# Substitutions in a minibinder against a Fusobacterium DUF1353 domain-containing protein

The target was a DUF1353 domain-containing protein from Fusobacterium.

Target sequence: MELNPLLTEPIGERKWILREEYRYEVNGYVITVPKGFQTDLASVPRVLWVFFPPFGKYTRAAIIHDYLYSELNDTGINRYWADKIFYHIMQELGVAGYKRASMYRAVRLFGEPAWKKKLKNEGYTEQAIVDHTEEALKYNKKIKEMLKL

Starting binder: QRILTADEGVEQFRELLRRHPGDTDRAIRQAARNALRLARRSPREAQELVRRSAEVVEQVPDPATRERLRRDLRIINFLVDVEAKEAQ

In silico complex, binder last:
């Protein structure tokens, strides 16, 4: 559930900054995207923007997804659940089933390089990157119980 | 707005890559639009456009550019398949 309005300002070609923090509740768990978060929505493949221009309802989901894929993510939410949250938020906000399914599958199929880049930028060793990626491919009971998805 | 054939779409993709070697986004965006417009009326032609565009990409000399274009065409192919199924 959206807890406050999304307030963004363009700061360059295809780049935005949050003017205020943005909070979204997922079954009692609150995701907080901080004020000043800069995003180009890079966690969503840009070719999809030809078919689904980044406005309206799914922009909110895409900003949260980009945050969870970013080095600022302090939630412990991994790639698998970040992608599940992306689908869930699009559904709650009323993104058409065809569009949200296409967007979800695209981040599942094509999002792993962006996630691995995040982990490398955070200083993870190659073995820790493999272990973290394996966790993202596997069920995580703690996160599942937290998000109830 | 006229829907290009697969032949016309492939030639446009090739020409855009040739004319704008530093701006592959232009070629990819146009290939995506052409494939989407074809997909509901002629799924076979849309798939042919993507397949032949992938062959064009294999002739691109810069390995990093080639890999980015391969990835983009895989995404377009996925979307063409989705659009083709919606037309059934």
């Amino acid at each position: 559930m959206e807890l406050n309005p999304l307030l963004t300002e363009p700061i360059g070609e295809r780049k935005w900054i949050l003017r205020e923090e943005y909070r979204y509740e997922v079954n009692g768990y609150v995701i907080t995207v901080p004020k000043g978060f800069q995003t180009d929505l890079a966690s969503v493949p840009r070719v999809l923007w030809v078919f689904f221009p980044p406005f309206g309802k799914y922009t909110r989901a895409a900003i949260i997804h980009d945050y969870l894929y970013s080095e600022l993510n302090d939630t412990g939410i991994n790639r698998y659940w970040a992608d599940k949250i992306f689908y869930h938020i699009m559904q709650e906000l009323g993104v058409a089933g065809y569009k949200r399914a296409s967007m979800y599958r695209a981040v599942r199929l094509f999002g792993e390089p962006a996630w691995k880049k995040k982990l490398k930028n955070e200083g993870y060793t190659e073995q820790a990157i493999v272990d973290h990626t394996e966790e993202a491919l596997k069920y995580n009971k703690k996160i599942k119980e937290m998000l109830k998805l | 707005q006229r829907i290009l054939t697969a032949d016309e779409g492939v030639e446009q993709f090739r020409e855009l890559l040739r004319r704008h070697p530093g701006d592959t986004d232009r070629a990819i965006r146009q290939a995506a639009r052409n494939a989407l417009r074809l997909a509901r009326r002629s799924p076979r032609e849309a798939q042919e456009l993507v397949r032949r565009s992938a062959e064009v990409v294999e002739q691109v000399p810069d390995p990093a550019t080639r890999e980015r274009l391969r990835r983009d065409l895989r995404i377009i192919n996925f979307l063409v398949d989705v659009e083709a199924k919606e037309a059934q």

All structures and effects on binding described here were computed, and none was measured in an experiment.

## Round 1: D25->E + R29->Q

Both substitutions fell in the binder's second helix. D25 formed a salt bridge with target R46, while R29 lay against target V50, near the like charge of target R14.

The predicted verdict on the pair was improved binding, and the variant became the working design. E25 bridged to both target arginines and rested against R46, while Q29 kept the V50 contact. The longer reach of glutamate and the removal of a repulsive charge could each have helped, but their contributions were not separated.

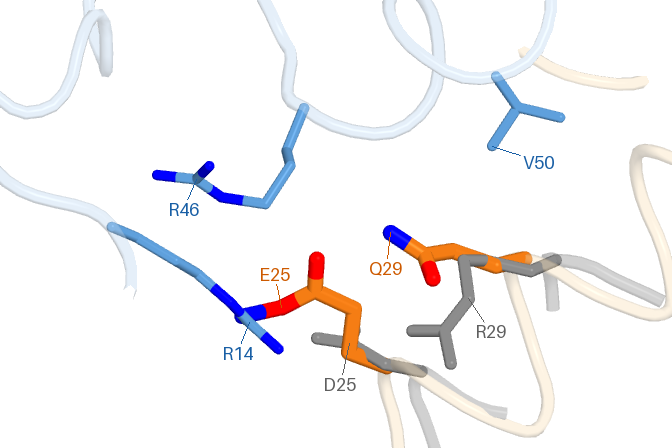
D25->E + R29->Q beside target R14, R46 and V50, with old side chains in gray, new ones in orange and target residues in blue. Dashes in these pictures mark polar contacts in a single prediction; the text follows the consensus of the predictions, so the two can differ.

## Round 2: E25->D + F78->M

The first substitution shortened the acid that paired with target R14 and R46. The second replaced a ring in the binder's fourth helix that lay across target S102, R105, A106, L109 and F110.

Introduced together, they were a predicted setback for binding and were dropped. D25 bridged only to R46, M78 touched only R105, and binder V82 left target S102. Either the shorter acid or the loss of a broad aromatic face could have been responsible.

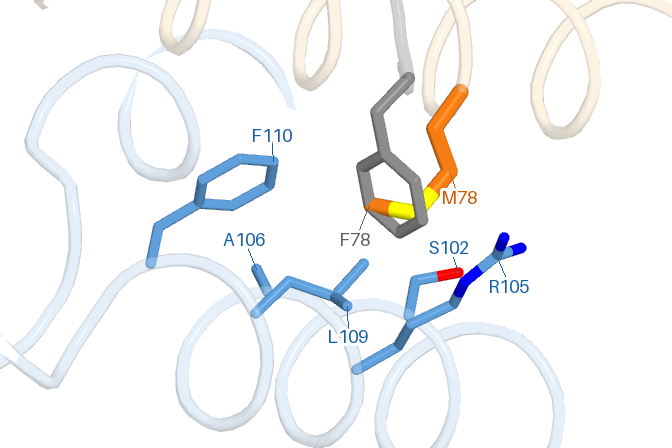
F78->M with target S102, R105, A106, L109 and F110.

## Round 3: E25->K

This substitution reversed the charge of binder E25, the salt-bridge partner of target R14 and R46.

It made predicted binding weaker, so E25 stayed. The bridges disappeared, and K25 put a positive charge close to R46. This basic patch appeared to favor an acidic partner.

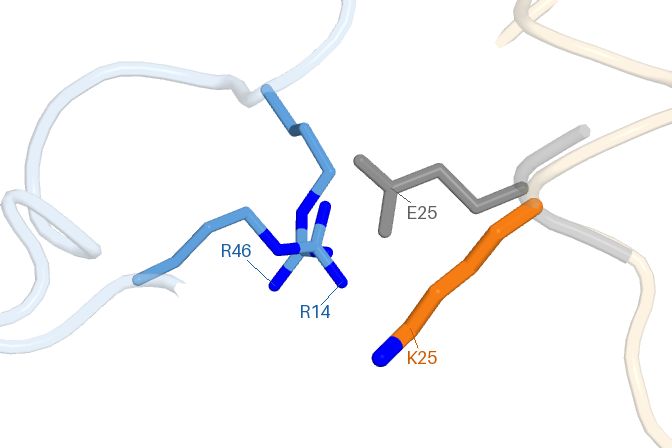
E25->K with target R14 and R46.

## Round 4: F78->Y + E86->D

Binder F78, whose ring covered target residues from S102 to F110, gained a hydroxyl. Farther along the fourth helix, E86, which touched target Y98, was shortened by a methylene.

Predicted affinity fell sharply relative to the working design, and neither substitution was kept. The variant could not be placed on the target with confidence. A hydroxyl may have been hard to accommodate on a largely nonpolar patch, but the shorter acid could also have contributed.

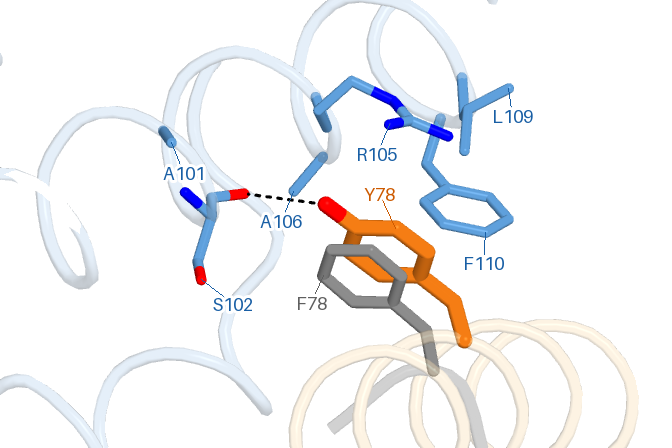
F78->Y with target A101, S102, R105, A106, L109 and F110.

## Round 5: G9->A

G9 lay in the binder's first helix and made no persistent contact with the target. Alanine added a methyl group there.

Carrying G9->A, the binder was predicted to attach much more firmly, and this became the working design. A9 had no lasting target contact either, so direct contacts did not explain the gain. Alanine favors helices more than glycine does, and it may have steadied the fold that presented the binding residues.

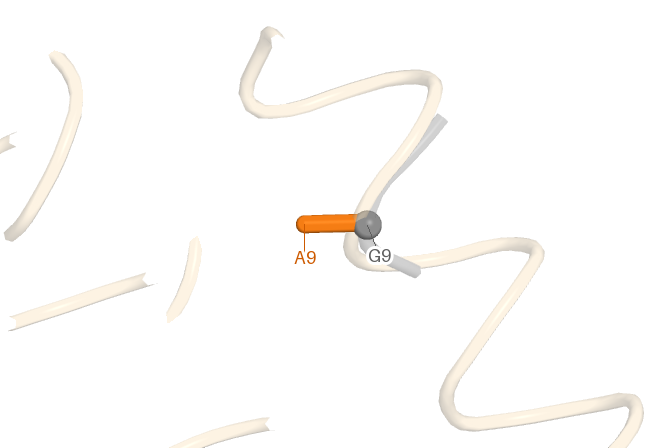
G9->A, with no target residue close enough to be drawn.

## Round 6: E83->D

E83, in the binder's fourth helix, lay against target F51 and hydrogen-bonded to target Y98. Aspartate offered the same charge on a shorter side chain.

Under E83->D, the modelled interface became much weaker, and E83 was retained. D83 had no steady hold on the target, and binder V82 lost target F51 and S102, although binder E25 made additional contacts with the target arginines. Glutamate's length was probably needed to reach both the F51 ring and Y98.

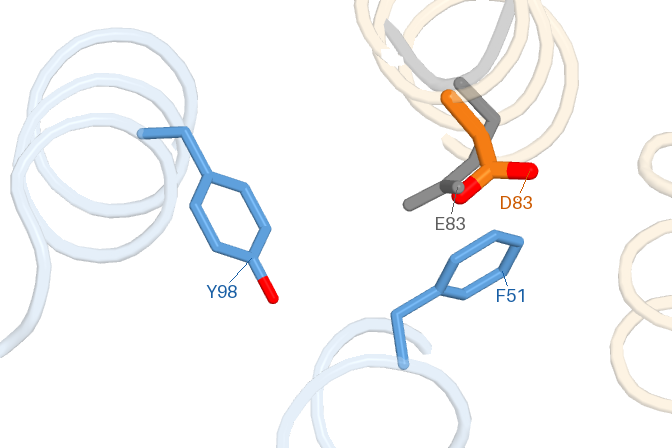
E83->D with target F51 and Y98.

## Round 7: L36->A

Binder L36, in the second helix, sat against target V50 and F51. The substitution trimmed it to a methyl group.

The computed verdict was reduced binding, so leucine stayed. A36 reached only F51. Binder Q29, I75 and V82 also lost touch with target V50, L48 and F51, respectively, suggesting that the bulk of leucine helped seat both helices on this hydrophobic surface.

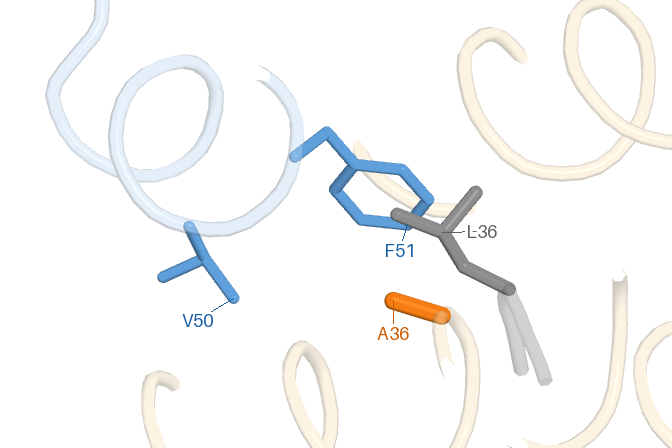
L36->A with target V50 and F51.

## Round 8: A32->I

One turn earlier in the same helix, binder A32 touched target V50. Isoleucine brought a larger, branched side chain.

Introduced into the binder, it was a major predicted setback and was discarded. No reliable model of the complex emerged. The likely reason was crowding, since even a nonpolar residue can disrupt a nonpolar interface where there is room for little more than a methyl group.

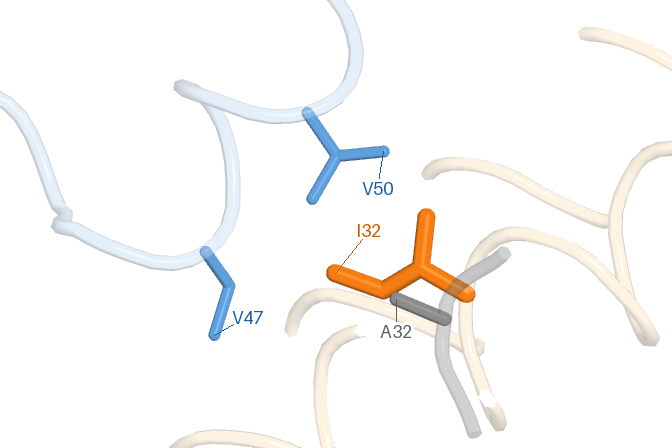
A32->I with target V47 and V50.

## Round 9: R71->Y + F78->W

R71, in the binder's fourth helix, hydrogen-bonded to the backbone of target F110 and rested on target P113. Binder F78 covered the adjoining patch, from target S102 to F110.

The pair made predicted binding much weaker, and the working design stood. Yet Y71 preserved the arginine's contacts and added packing against F110, W78 touched the same residues as phenylalanine, and binder E25 gained a bridge to target R46. Binder V82 did lose target F51 and S102. A bulkier ring may have lifted that end of the helix, but the contacts explained the large drop poorly, and neither substitution was tested alone.

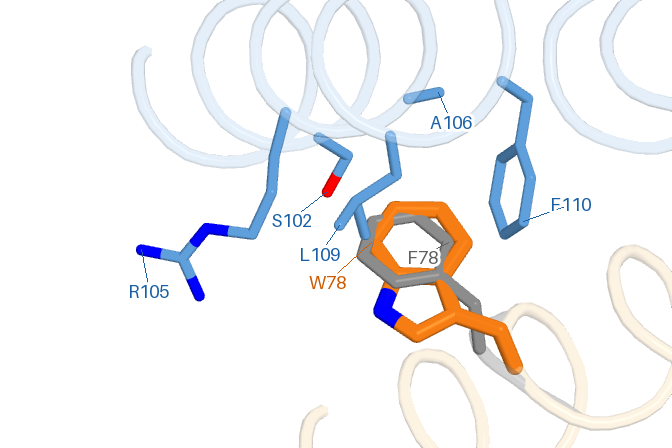
F78->W with target S102, R105, A106, L109 and F110.

## Round 10: L79->P

Binder L79 nestled against target L48 and F51 from within the fourth helix.

With proline in its place, predicted affinity decreased greatly against the working design, which kept its leucine. P79 still touched L48 and F51 and also reached target F52. Binder R71 and R74 gained packing against target F110, as did binder D72 against target V47, while binder F78 lost F110 and V82 lost target F51 and S102. Proline cannot donate a backbone hydrogen bond, and the shifted contacts suggested a distorted or tilted helix.

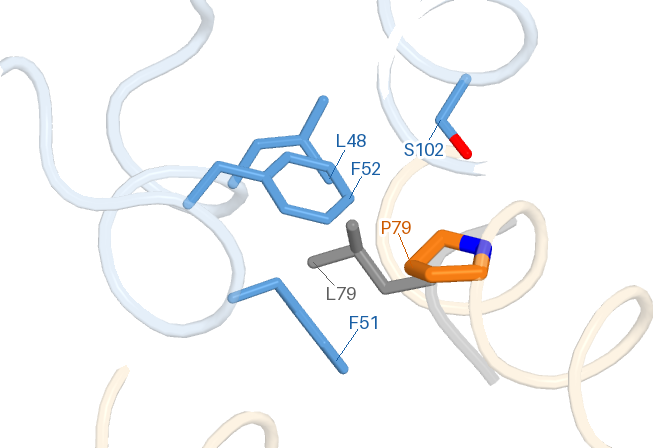
L79->P with target L48, F51, F52 and S102, the old binder superimposed on the new pose.

## Round 11: D72->K

D72, in the binder's fourth helix, only grazed target V47. Lysine lengthened the side chain and reversed its charge.

Carrying D72->K, the binder was expected to attach far less firmly, and the substitution was not adopted. Its position on the target became uncertain. So light an original contact explained little, though repulsion from nearby target R46 or disturbance of the binder's own fold was possible.

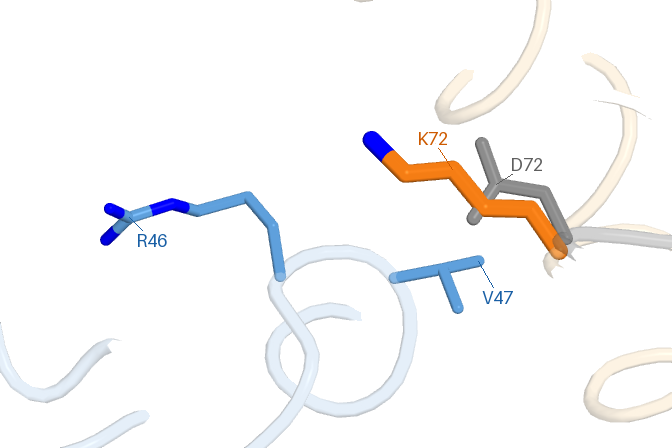
D72->K with target R46 and V47, the variant superimposed on the earlier design's pose.

## Round 12: F78->I

Here binder F78 alone was changed, exchanging the ring that spanned target S102, R105, A106, L109 and F110 for a branched aliphatic group.

Under this substitution, the predicted interface became far weaker, and F78 remained. No bound arrangement could be modelled with confidence. Hydrophobicity alone was apparently insufficient. The size and flat shape of phenylalanine seemed to matter, consistent with the paired rounds that included methionine, tyrosine or tryptophan.

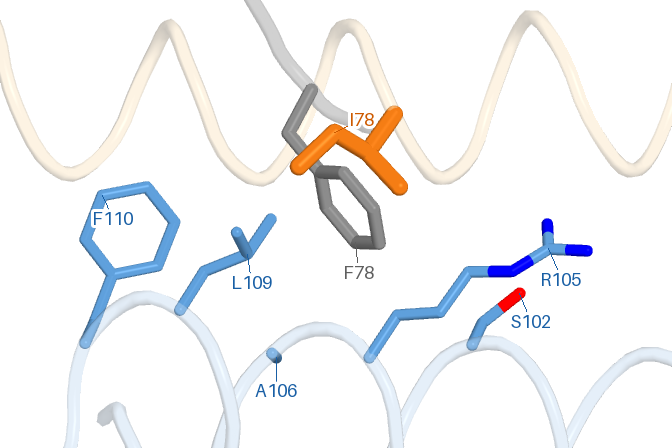
F78->I with target S102, R105, A106, L109 and F110.

## Round 13: L79->V

Binder L79, in contact with target L48 and F51, was replaced by a shorter nonpolar residue.

The predicted verdict was reduced binding, and valine was not carried forward. V79 kept F51 but no longer reached L48. As with proline, the position seemed to miss leucine's combination of reach and suitability for a helix.

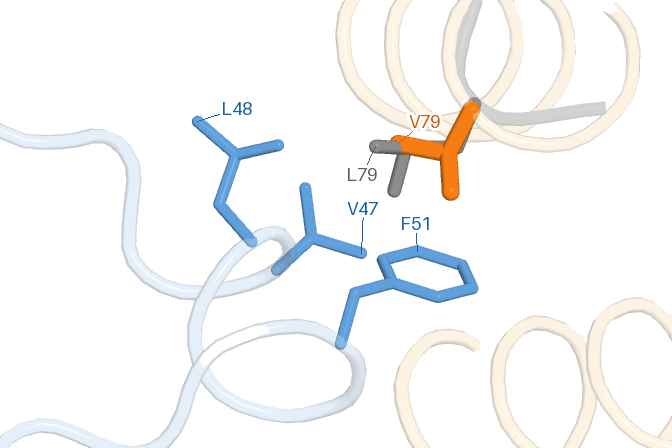
L79->V with target V47, L48 and F51.

## Round 14: R71->A

This substitution removed most of binder R71, the side chain that hydrogen-bonded to the target F110 backbone and lay against P113.

It was a computed setback for binding, so arginine stayed. A71 made no stable target contact, and packing was also lost between binder E25 and target R46 and between binder V82 and target F51. A long side chain able to donate a hydrogen bond probably secured this edge of the interface.

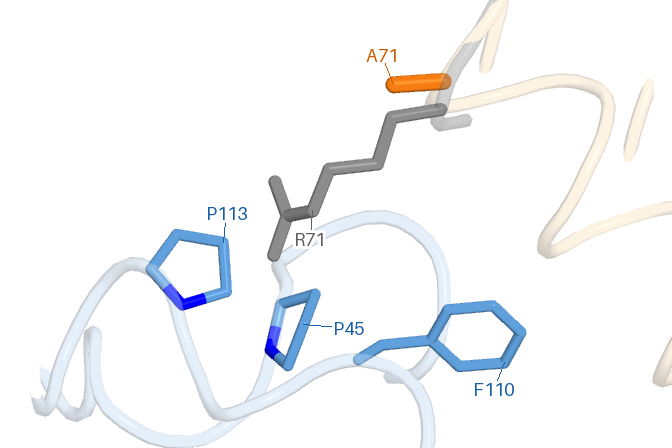
R71->A with target P45, F110 and P113.

## Round 15: I28->L

Binder I28, in the second helix, just brushed target V47. Leucine moved the branch point without changing the size.

The substitution made modelled binding weaker and was set aside. L28 brushed V47 just as lightly, so target contacts offered no explanation. Packing within the binder may have changed.

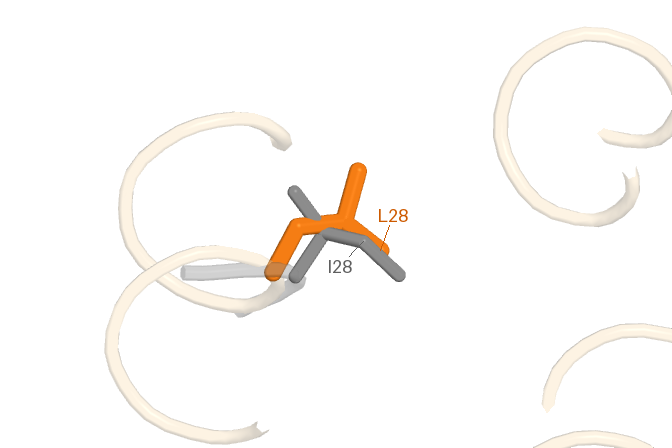
I28->L, with no target residue close enough to be drawn.

## Round 16: R40->W + L79->K

R40, in the binder's second helix, had only marginal contact with target Y98. Binder L79 sat against target L48 and F51.

Predicted affinity dropped steeply relative to the working design, and both substitutions were discarded. The model gave no dependable placement for the binder. A charge among nonpolar residues at position 79 was a plausible cause, although the bulky W40 could not be excluded.

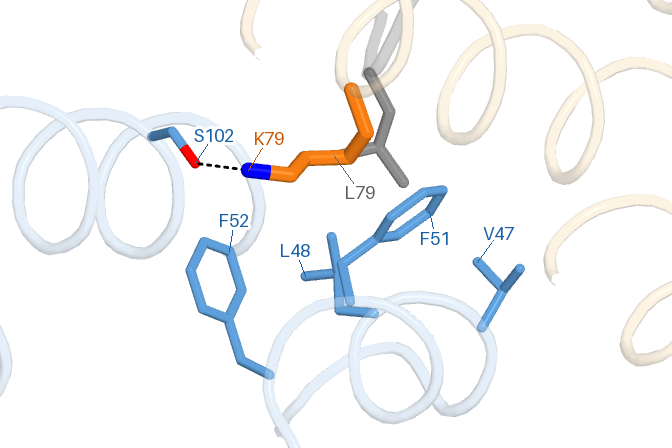
L79->K with target V47, L48, F51, F52 and S102.

## Round 17: E86->Y

Binder E86, near the end of the fourth helix, leaned against target Y98. Tyrosine replaced its acid with an aromatic ring.

Carrying E86->Y, the binder was predicted to attach much less firmly, and E86 was kept. Y86 still touched Y98, but binder E25, I75 and V82 lost their packing against target R46, L48 and F51, respectively. The ring may have shifted the binder, though the local contact did not reveal why.

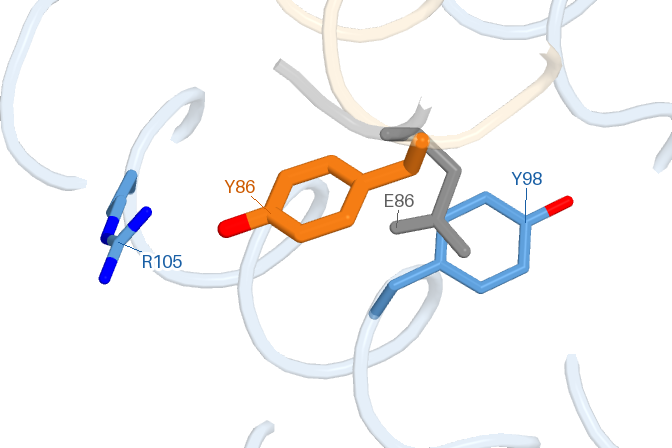
E86->Y with target Y98 and R105.

## The final design

The best design came from round 5 and carried G9->A + D25->E + R29->Q. It was predicted to bind much better than the starting binder, with a confidently modelled interface.

Final binder: QRILTADEAVEQFRELLRRHPGDTERAIQQAARNALRLARRSPREAQELVRRSAEVVEQVPDPATRERLRRDLRIINFLVDVEAKEAQ

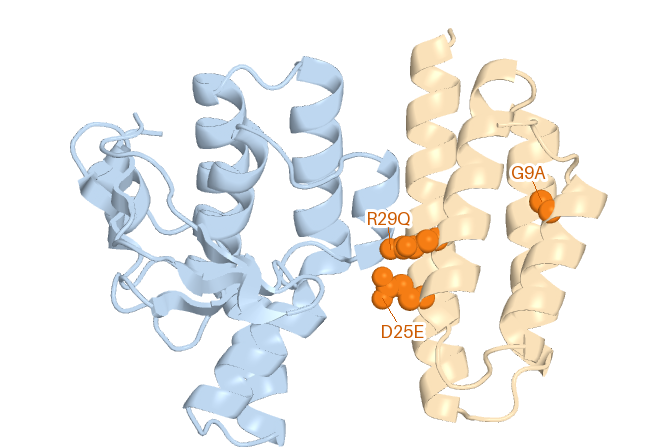
The whole final complex, with the target in pale blue, the binder in pale orange and the side chains changed by G9->A + D25->E + R29->Q as orange spheres.

## What this target wants from a binder

The predictions favored a closely fitted nonpolar surface across the binder's second and fourth helices. Against target V47, L48, V50 and F51, this meant a small residue at binder position 32 and leucines at 36 and 79. Binder I75, I76 and V82, along with R33, also contributed contacts but were never varied. The target patch from S102 to F110 was best served by phenylalanine at binder position 78.

Around this core, the predictions favored polar side chains with enough reach. Binder E25 bridged to target R14 and lay against R46, with neutral Q29 nearby. Binder R71 reached the target F110 backbone, and binder E83 and E86 met target Y98. Alanine was preferred to glycine at binder position 9, away from the interface, and I28 and D72 were worth keeping despite their slight contacts.

The predictions argued against lysine at binder positions 25 and 72, added bulk at 32, an aromatic ring at 86, proline in the fourth helix, and shorter side chains at 36, 71, 79 and 83. No variant that replaced binder F78 matched the working design.